# Shaping a minibinder against a carboxymuconolactone decarboxylase family protein

Let's begin with a valine. It sits in a helix of our target, a carboxymuconolactone decarboxylase family protein from Pseudomonadota, and our 66-residue minibinder gathers a largely aromatic cluster around it.

Here is the target: MAHAPGALSTYLHGMDWFRKESGFTPAEQEVVLLVISRINDCHYCVAAHSMIAEKVSKVPPQALQAIREGTAIDDPKLRALADFVKEMVESRGNPSQASLQSFTGAGYSEPQALQVVLAIAIKTLSNYTNHLFDTPMELAFASYALPAVTK

And here is the starting binder: VTKKQKREAIELYKDHLNRFAEGYEGQDDPDVDEWFSTMYRFGKKAIEEAENDDEFTRAIIKLDFI

Predicted complex (target, then binder):
Amino acid sequence: MAHAPGALSTYLHGMDWFRKESGFTPAEQEVVLLVISRINDCHYCVAAHSMIAEKVSKVPPQALQAIREGTAIDDPKLRALADFVKEMVESRGNPSQASLQSFTGAGYSEPQALQVVLAIAIKTLSNYTNHLFDTPMELAFASYALPAVTK
Amino acid sequence: VTKKQKREAIELYKDHLNRFAEGYEGQDDPDVDEWFSTMYRFGKKAIEEAENDDEFTRAIIKLDFI
């Protein structure tokens, strides 16, 4: 297929929109993308987004570690965001009313819930593609790779 | 893969990185500026080195983190 640029264009356009228009801070954006990638078990994307989270978006270190390990984030607003994203992915878009109410109760909006759906769509594209093609870990990301041996 | 396809992909990637970087304007953090520059070179190199459609596809997939 000489049209791989269509998949790239779709991914980049969706990410442009999410980063610029979601209403999430840079740290919150990376929390969303990391949680999706962690639940989908995409080690390439977790490594890459961990690098961005630390160097660019400045996700609090405790939150970054918690997402990577599957444990609770201490910051209550980021925890509410991460918990909603996790439930959205695991329920296949069928979150409990209580989960949605916790998300909005933490100060997020229904338009931002739609932006989480957008992020899930674009990260599913990238997570599944990187799995399907067994994308090798880049040296720049290697220090952010999840431990492979103790699942 | 054609020279035109590669140039179009590089341009899409460059435009995306420029828009991404706009969220960090005024921070004056040289490490962040260097990071964006490094990511551009990474993606450009991956696309330019592709010698056929299969390699071009894999180069595109490598960019699905940004």

That valine is target V56, met by binder Y24, V32, W35 and F36. Elsewhere, the binder's first helix lies along target L12, M15 and D16, while its third helix and tail reach target Y11, Y44 and F133. Every structure and outcome here is computed, and none has been checked by experiment.

Edits always refer to the binder, and each trial is compared with the parent sequence, the best design so far.

## Trial 1: H16F/L63R

For mutant H16F/L63R, predicted binding is greatly diminished. In the parent sequence, H16 on helix 1 rests against target L12, M15 and D16, and L63 on helix 3 grazes target L8 and Y11. A charge may be unwelcome near those last two, but the variant cannot be placed reliably, so we can't assign blame.

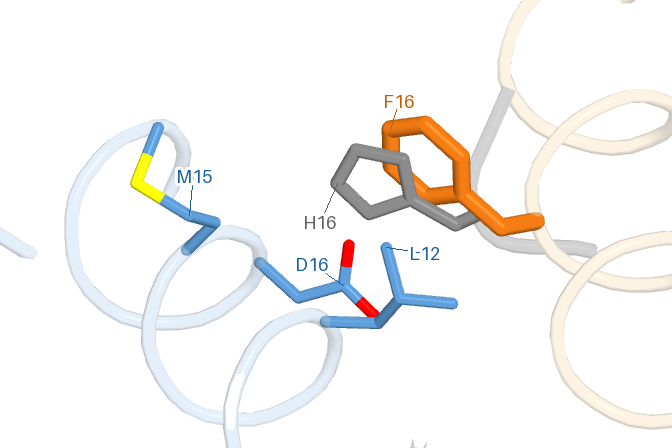
H16F overlaid on the parent pose, with the old side chain gray, the new one orange, and target L12, M15 and D16 blue. Here and below, any dashes link polar atoms that lie close in one sampled model; the text counts only contacts that most of the models share.

## Trial 2: L63F/D64F

Assuming the binder acquires L63F/D64F, we expect a more stable complex. The pose shifts: F63 meets target E138, and position 64 leaves target Y11 and S126 for L8 and L12. A ring plausibly suits those leucines better than a carboxylate, though either edit could drive the gain. We carry both forward.

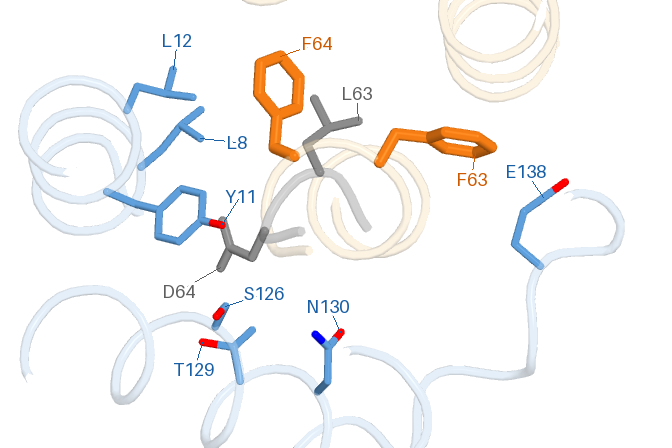
D64F and L63F with target residues including L8, Y11, L12, S126 and E138.

## Trial 3: R19W/K62W

If R19W/K62W is introduced, the computed verdict is severe impairment. On helix 1, W19 extends its contact from target D16 to M15 and R19. On helix 3, W62 reaches the backbone of target F133 but gives up a salt bridge to target E138 and a backbone hydrogen bond to target Y44. The binder shifts, and the losses may outweigh the added packing.

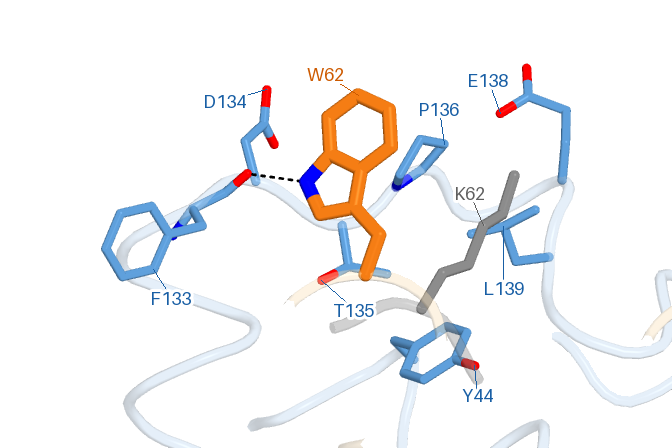
K62W near target Y44, F133, T135, P136 and E138.

## Trial 4: I61F/I66D

The flag on I61F/I66D is little predicted change in affinity. F61 covers target T129 and F133 as isoleucine does. At the tail, D66 loses packing against target A48 and F141 but still hydrogen-bonds to target Y11, H49 and K123. The last two bonds use the binder's backbone, which may explain the tolerance. We keep the parent sequence.

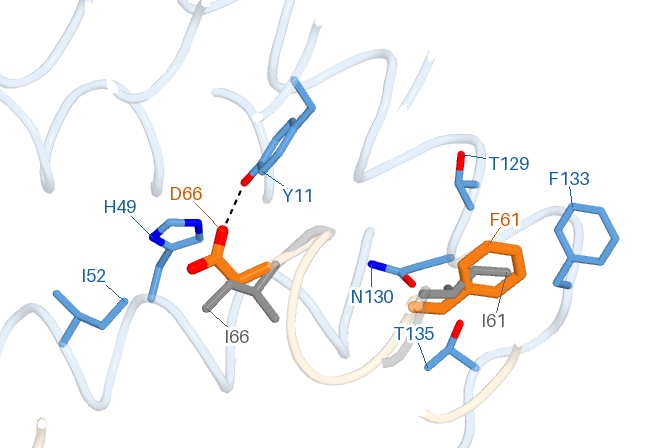
I66D and I61F with target Y11, H49, T129 and F133.

## Trial 5: L12W/D31W/V32D/I60V

L12W/D31W/V32D/I60V is a large predicted loss for binding. Beforehand, binder L12 touches target M1 and L12, binder D31 pairs with target K58, and binder V32 and I60 meet target V56 and L8 respectively. All three helices change at once and no dependable pose emerges, so the cause stays open.

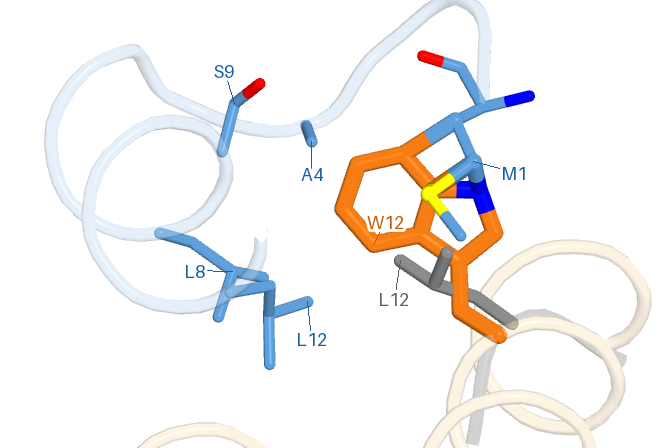
L12W among target M1, A4, L8, S9 and L12.

## Trial 6: F36L/F64Q

Mutant F36L/F64Q shows sharply diminished binding in the prediction. On helix 2, the smaller L36 no longer holds contact with target V56, while the polar Q64 only brushes target L8, Y11 and L12. Two nonpolar patches each lose a ring, and either loss could be costly.

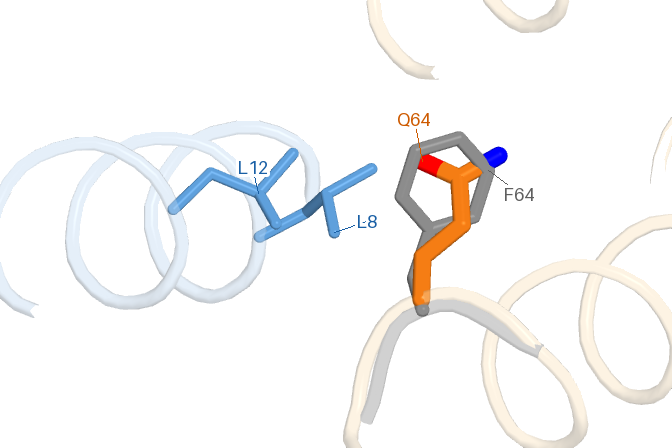
F64Q beside target L8 and L12.

## Trial 7: V32E/W35Y

Give the binder V32E/W35Y, and the modelled complex is about as stable as before. E32 loosens contact with target V56, but Y35, also on helix 2, covers target M51, I52 and V56 just as tryptophan does. A smaller aromatic seems sufficient there. The parent sequence stays.

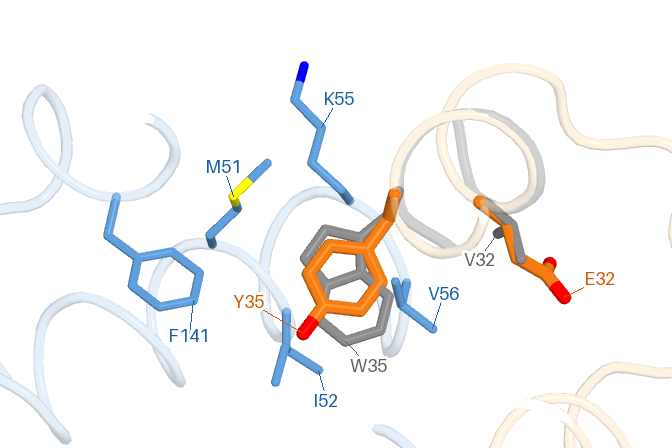
W35Y and V32E with target M51, I52, K55 and V56.

## Trial 8: G23Q/T57L

If we introduce G23Q/T57L, the predicted verdict is improvement. Where glycine offers no lasting contact, Q23 on helix 1 lies against target P26 and hydrogen-bonds to target Q29. On helix 3, position 57 trades a glancing touch of target H3 for nonpolar packing with target F133. Either addition could help, and both enter the parent sequence.

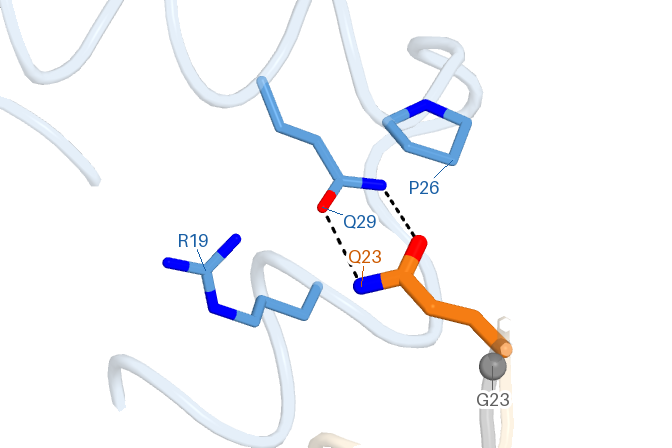
G23Q near target R19, P26 and Q29.

## Trial 9: H16N/D29E/M39E/I61R

H16N/D29E/M39E/I61R is flagged for a large predicted affinity loss. In the parent sequence, H16 touches target L12, and D29, in a loop, pairs with target K58. Binder M39 meets target F141, and binder I61 meets target T129 and F133. Putting charges against those rings is a plausible problem, but we have no trustworthy pose to check.

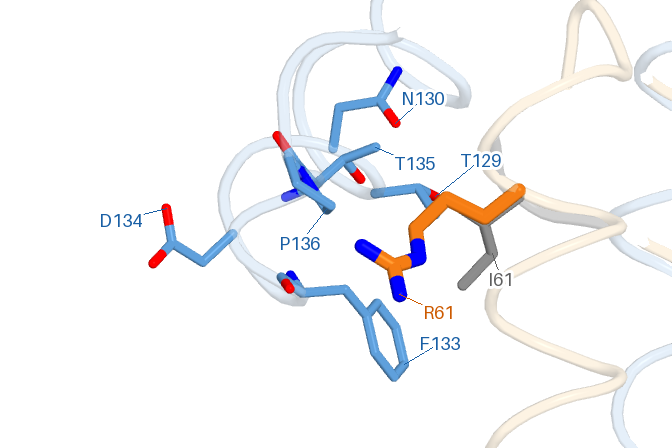
I61R overlaid on the parent pose, near target T129, N130 and F133.

## Trial 10: L12F/R58E

L12F/R58E is a heavy loss for computed binding. It enlarges the side chain facing target L12 and replaces the helix 3 arginine that hydrogen-bonds to the backbone of target F133. Crowding or charge reversal might be responsible, though the variant's placement is too uncertain to tell.

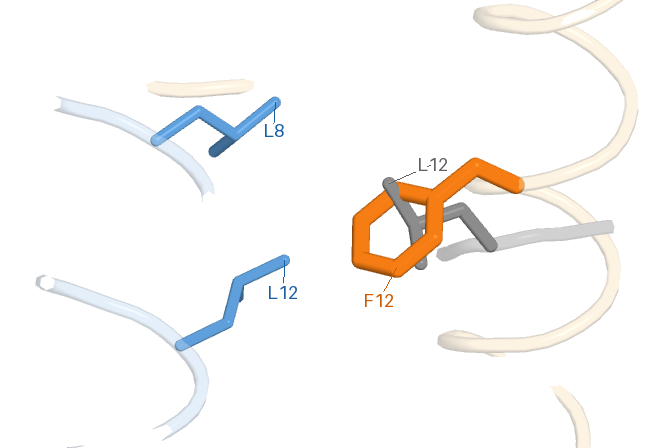
L12F overlaid on the parent pose, beside target L8 and L12.

## Trial 11: D31Y/K62Y

With mutant D31Y/K62Y, predicted binding is diminished. Y31 leans on target K55 instead of pairing with target K58. Y62 keeps its backbone bond to target Y44 and adds packing with target L139 and F141, but loses the salt bridge to target E138. The extra packing apparently doesn't repay the lost charge pairs.

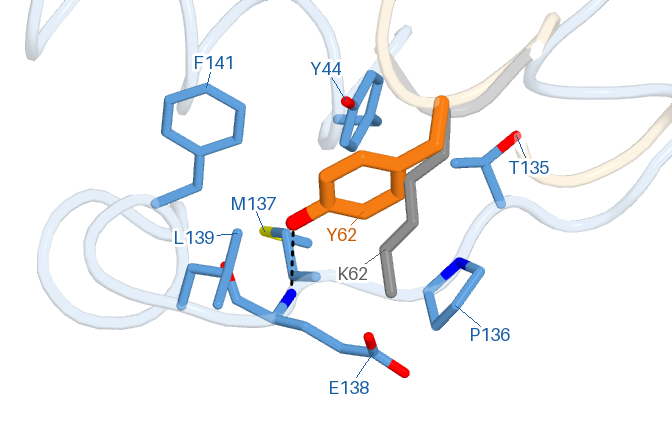
K62Y among target Y44, T135, E138, L139 and F141.

## Trial 12: F42N/F63H

Assuming the binder takes on F42N/F63H, predicted stability is about the same. On helix 2, N42 exchanges packing with target A140 for a hydrogen bond to target E138, which H63 only skims. This target loop seems to accept polar neighbours as well as nonpolar ones. Neither edit is kept.

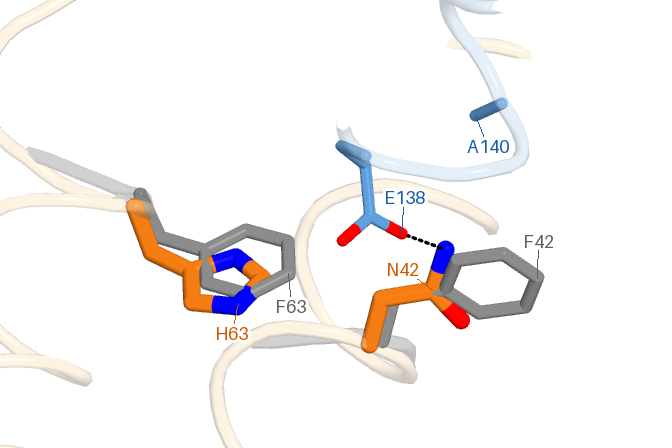
F42N and F63H beside target E138 and A140.

## Trial 13: H16W/W35Y/L57E/R58K

If H16W/W35Y/L57E/R58K goes in, the computed verdict is improved binding. Where histidine touches only target L12, W16 spreads across target Y11, L12 and M15 and hydrogen-bonds to target D16. Y35 retains its contacts with target M51, I52 and V56, while E57 and K58 let go of target F133. The broad indole is a tempting explanation, but it isn't tested alone. All four edits go forward.

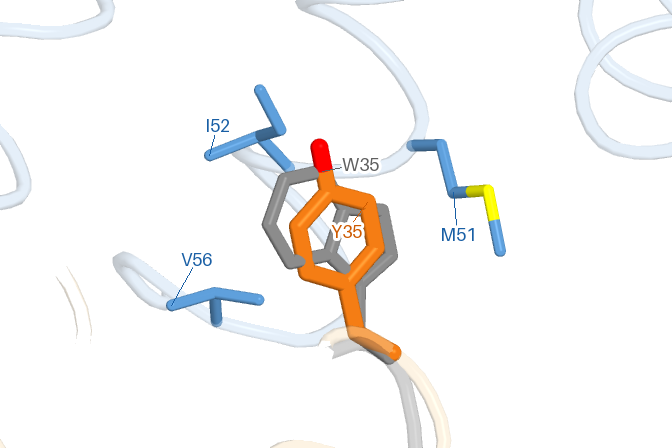
W35Y against target M51, I52 and V56.

## Trial 14: L12F/F64M

The flag on L12F/F64M is a predicted drop in affinity. Binder F12 still meets target L12, but M64 loses that leucine and keeps only target L8. Binder W16 also loses its contact with target Y11 and its hydrogen bond to target D16, suggesting that these side chains fit together as a group.

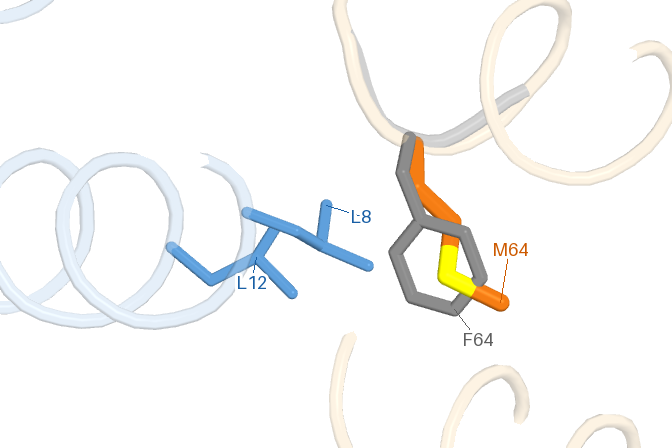
F64M beside target L8 and L12.

## Trial 15: W16H/Q23D

W16H/Q23D is roughly binding-neutral in the prediction. H16 falls back to touching only target L12, while position 23 goes from skimming target R19, P26 and Q29 to a salt bridge with target K20. Perhaps the bridge compensates, or perhaps tryptophan matters less than its contacts suggest. The parent sequence retains W16 and Q23.

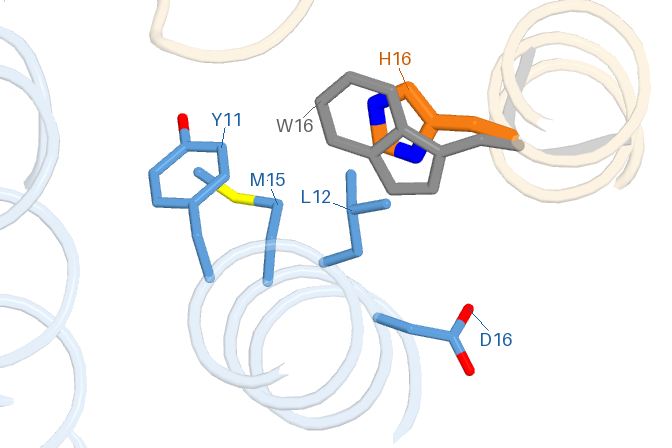
W16H with target Y11, L12, M15 and D16.

## Trial 16: F65N/I66L

For mutant F65N/I66L, modelled binding is diminished. In the tail, N65 keeps its backbone bond to target N130 but loses the ring's packing with target A7, L8 and Y11. L66 stays on target F141 and swaps target A48 for Y44. Since position 66 accepts aspartate in trial 4, the missing ring is the likelier cause.

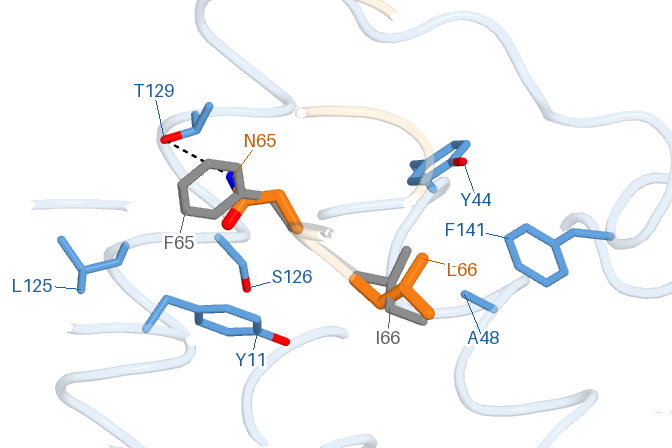
I66L and F65N with target Y11, Y44, A48, S126, T129 and F141.

## Trial 17: F20T/D31K/V32E/F64L

Should the binder acquire F20T/D31K/V32E/F64L, we expect a far less stable complex. On helix 1, T20 loses target I52 and scarcely reaches target R19. K31 replaces the salt bridge to target K58 with a positive charge near target lysines. E32 still meets target V56, and L64 still meets target L8 and L12, so suspicion falls mainly on the first two edits.

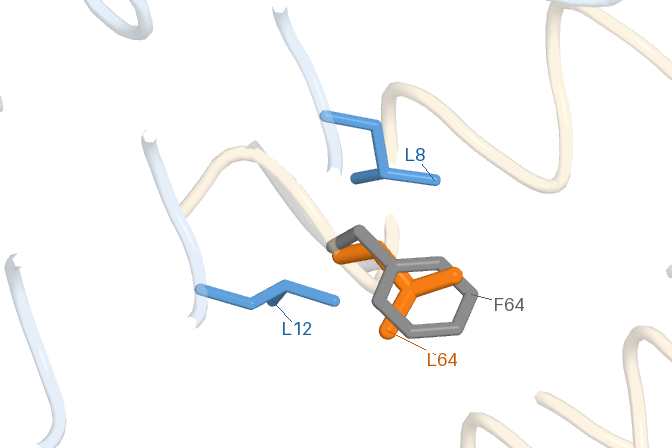
F64L beside target L8 and L12.

## Trial 18: F36D/I66R

If F36D/I66R is introduced, the predicted verdict is severe impairment. D36 loses contact with target V56, whereas R66 preserves packing with target A48 and F141 and backbone bonds to target Y11 and K123. Together with trial 6, this points toward the ring at binder position 36, although neither trial isolates it.

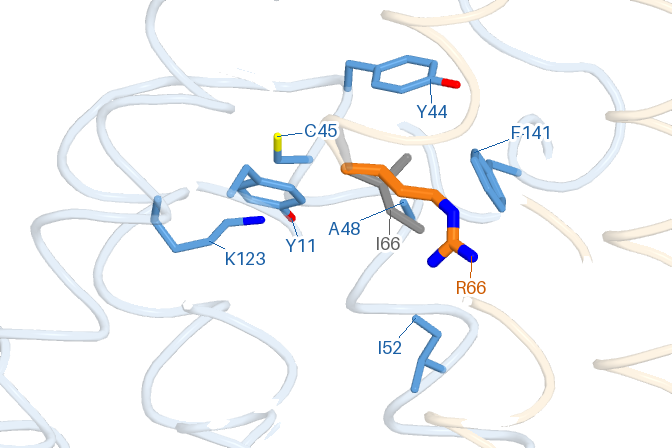
I66R among target Y11, Y44, A48, K123 and F141.

## What this target wants

The best design overall comes from trial 13. It carries H16W/G23Q/W35Y/T57E/R58K/L63F/D64F relative to the start, is predicted to bind far better, and has a confidently modelled interface.

Here is its sequence: VTKKQKREAIELYKDWLNRFAEQYEGQDDPDVDEYFSTMYRFGKKAIEEAENDDEFEKAIIKFFFI

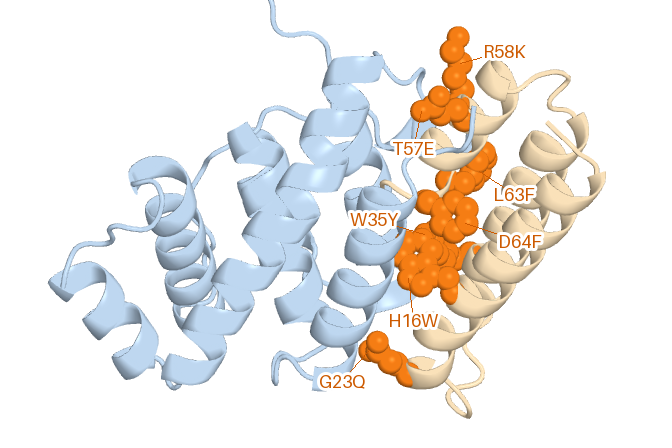
The final complex, with the target pale blue, the binder pale orange, and side chains that differ from the start as orange spheres.

So what do the predictions favor? Edits always come in groups here, so each preference is an inference. First comes aromatic cover for the nonpolar parts of the target's helices: binder F64 on target L8 and L12, binder F65 on target A7, L8 and Y11, binder F36 on target V56, and binder F20 on target R19 and I52. Binder position 35 takes tyrosine or tryptophan, and position 16 tryptophan or histidine.

Next, the predictions favor complementary charges, with binder D31 facing target K58 and binder K62 facing target E138. The tail's backbone supplies hydrogen bonds to target Y11, K123 and N130, and binder positions 32, 42, 63 and 66 each tolerate at least one polar replacement.

Finally, they argue against enlarging binder L12, trading the charges at 31 and 62 for aromatic bulk, or replacing the rings at 20, 36, 64 and 65 with smaller or polar side chains.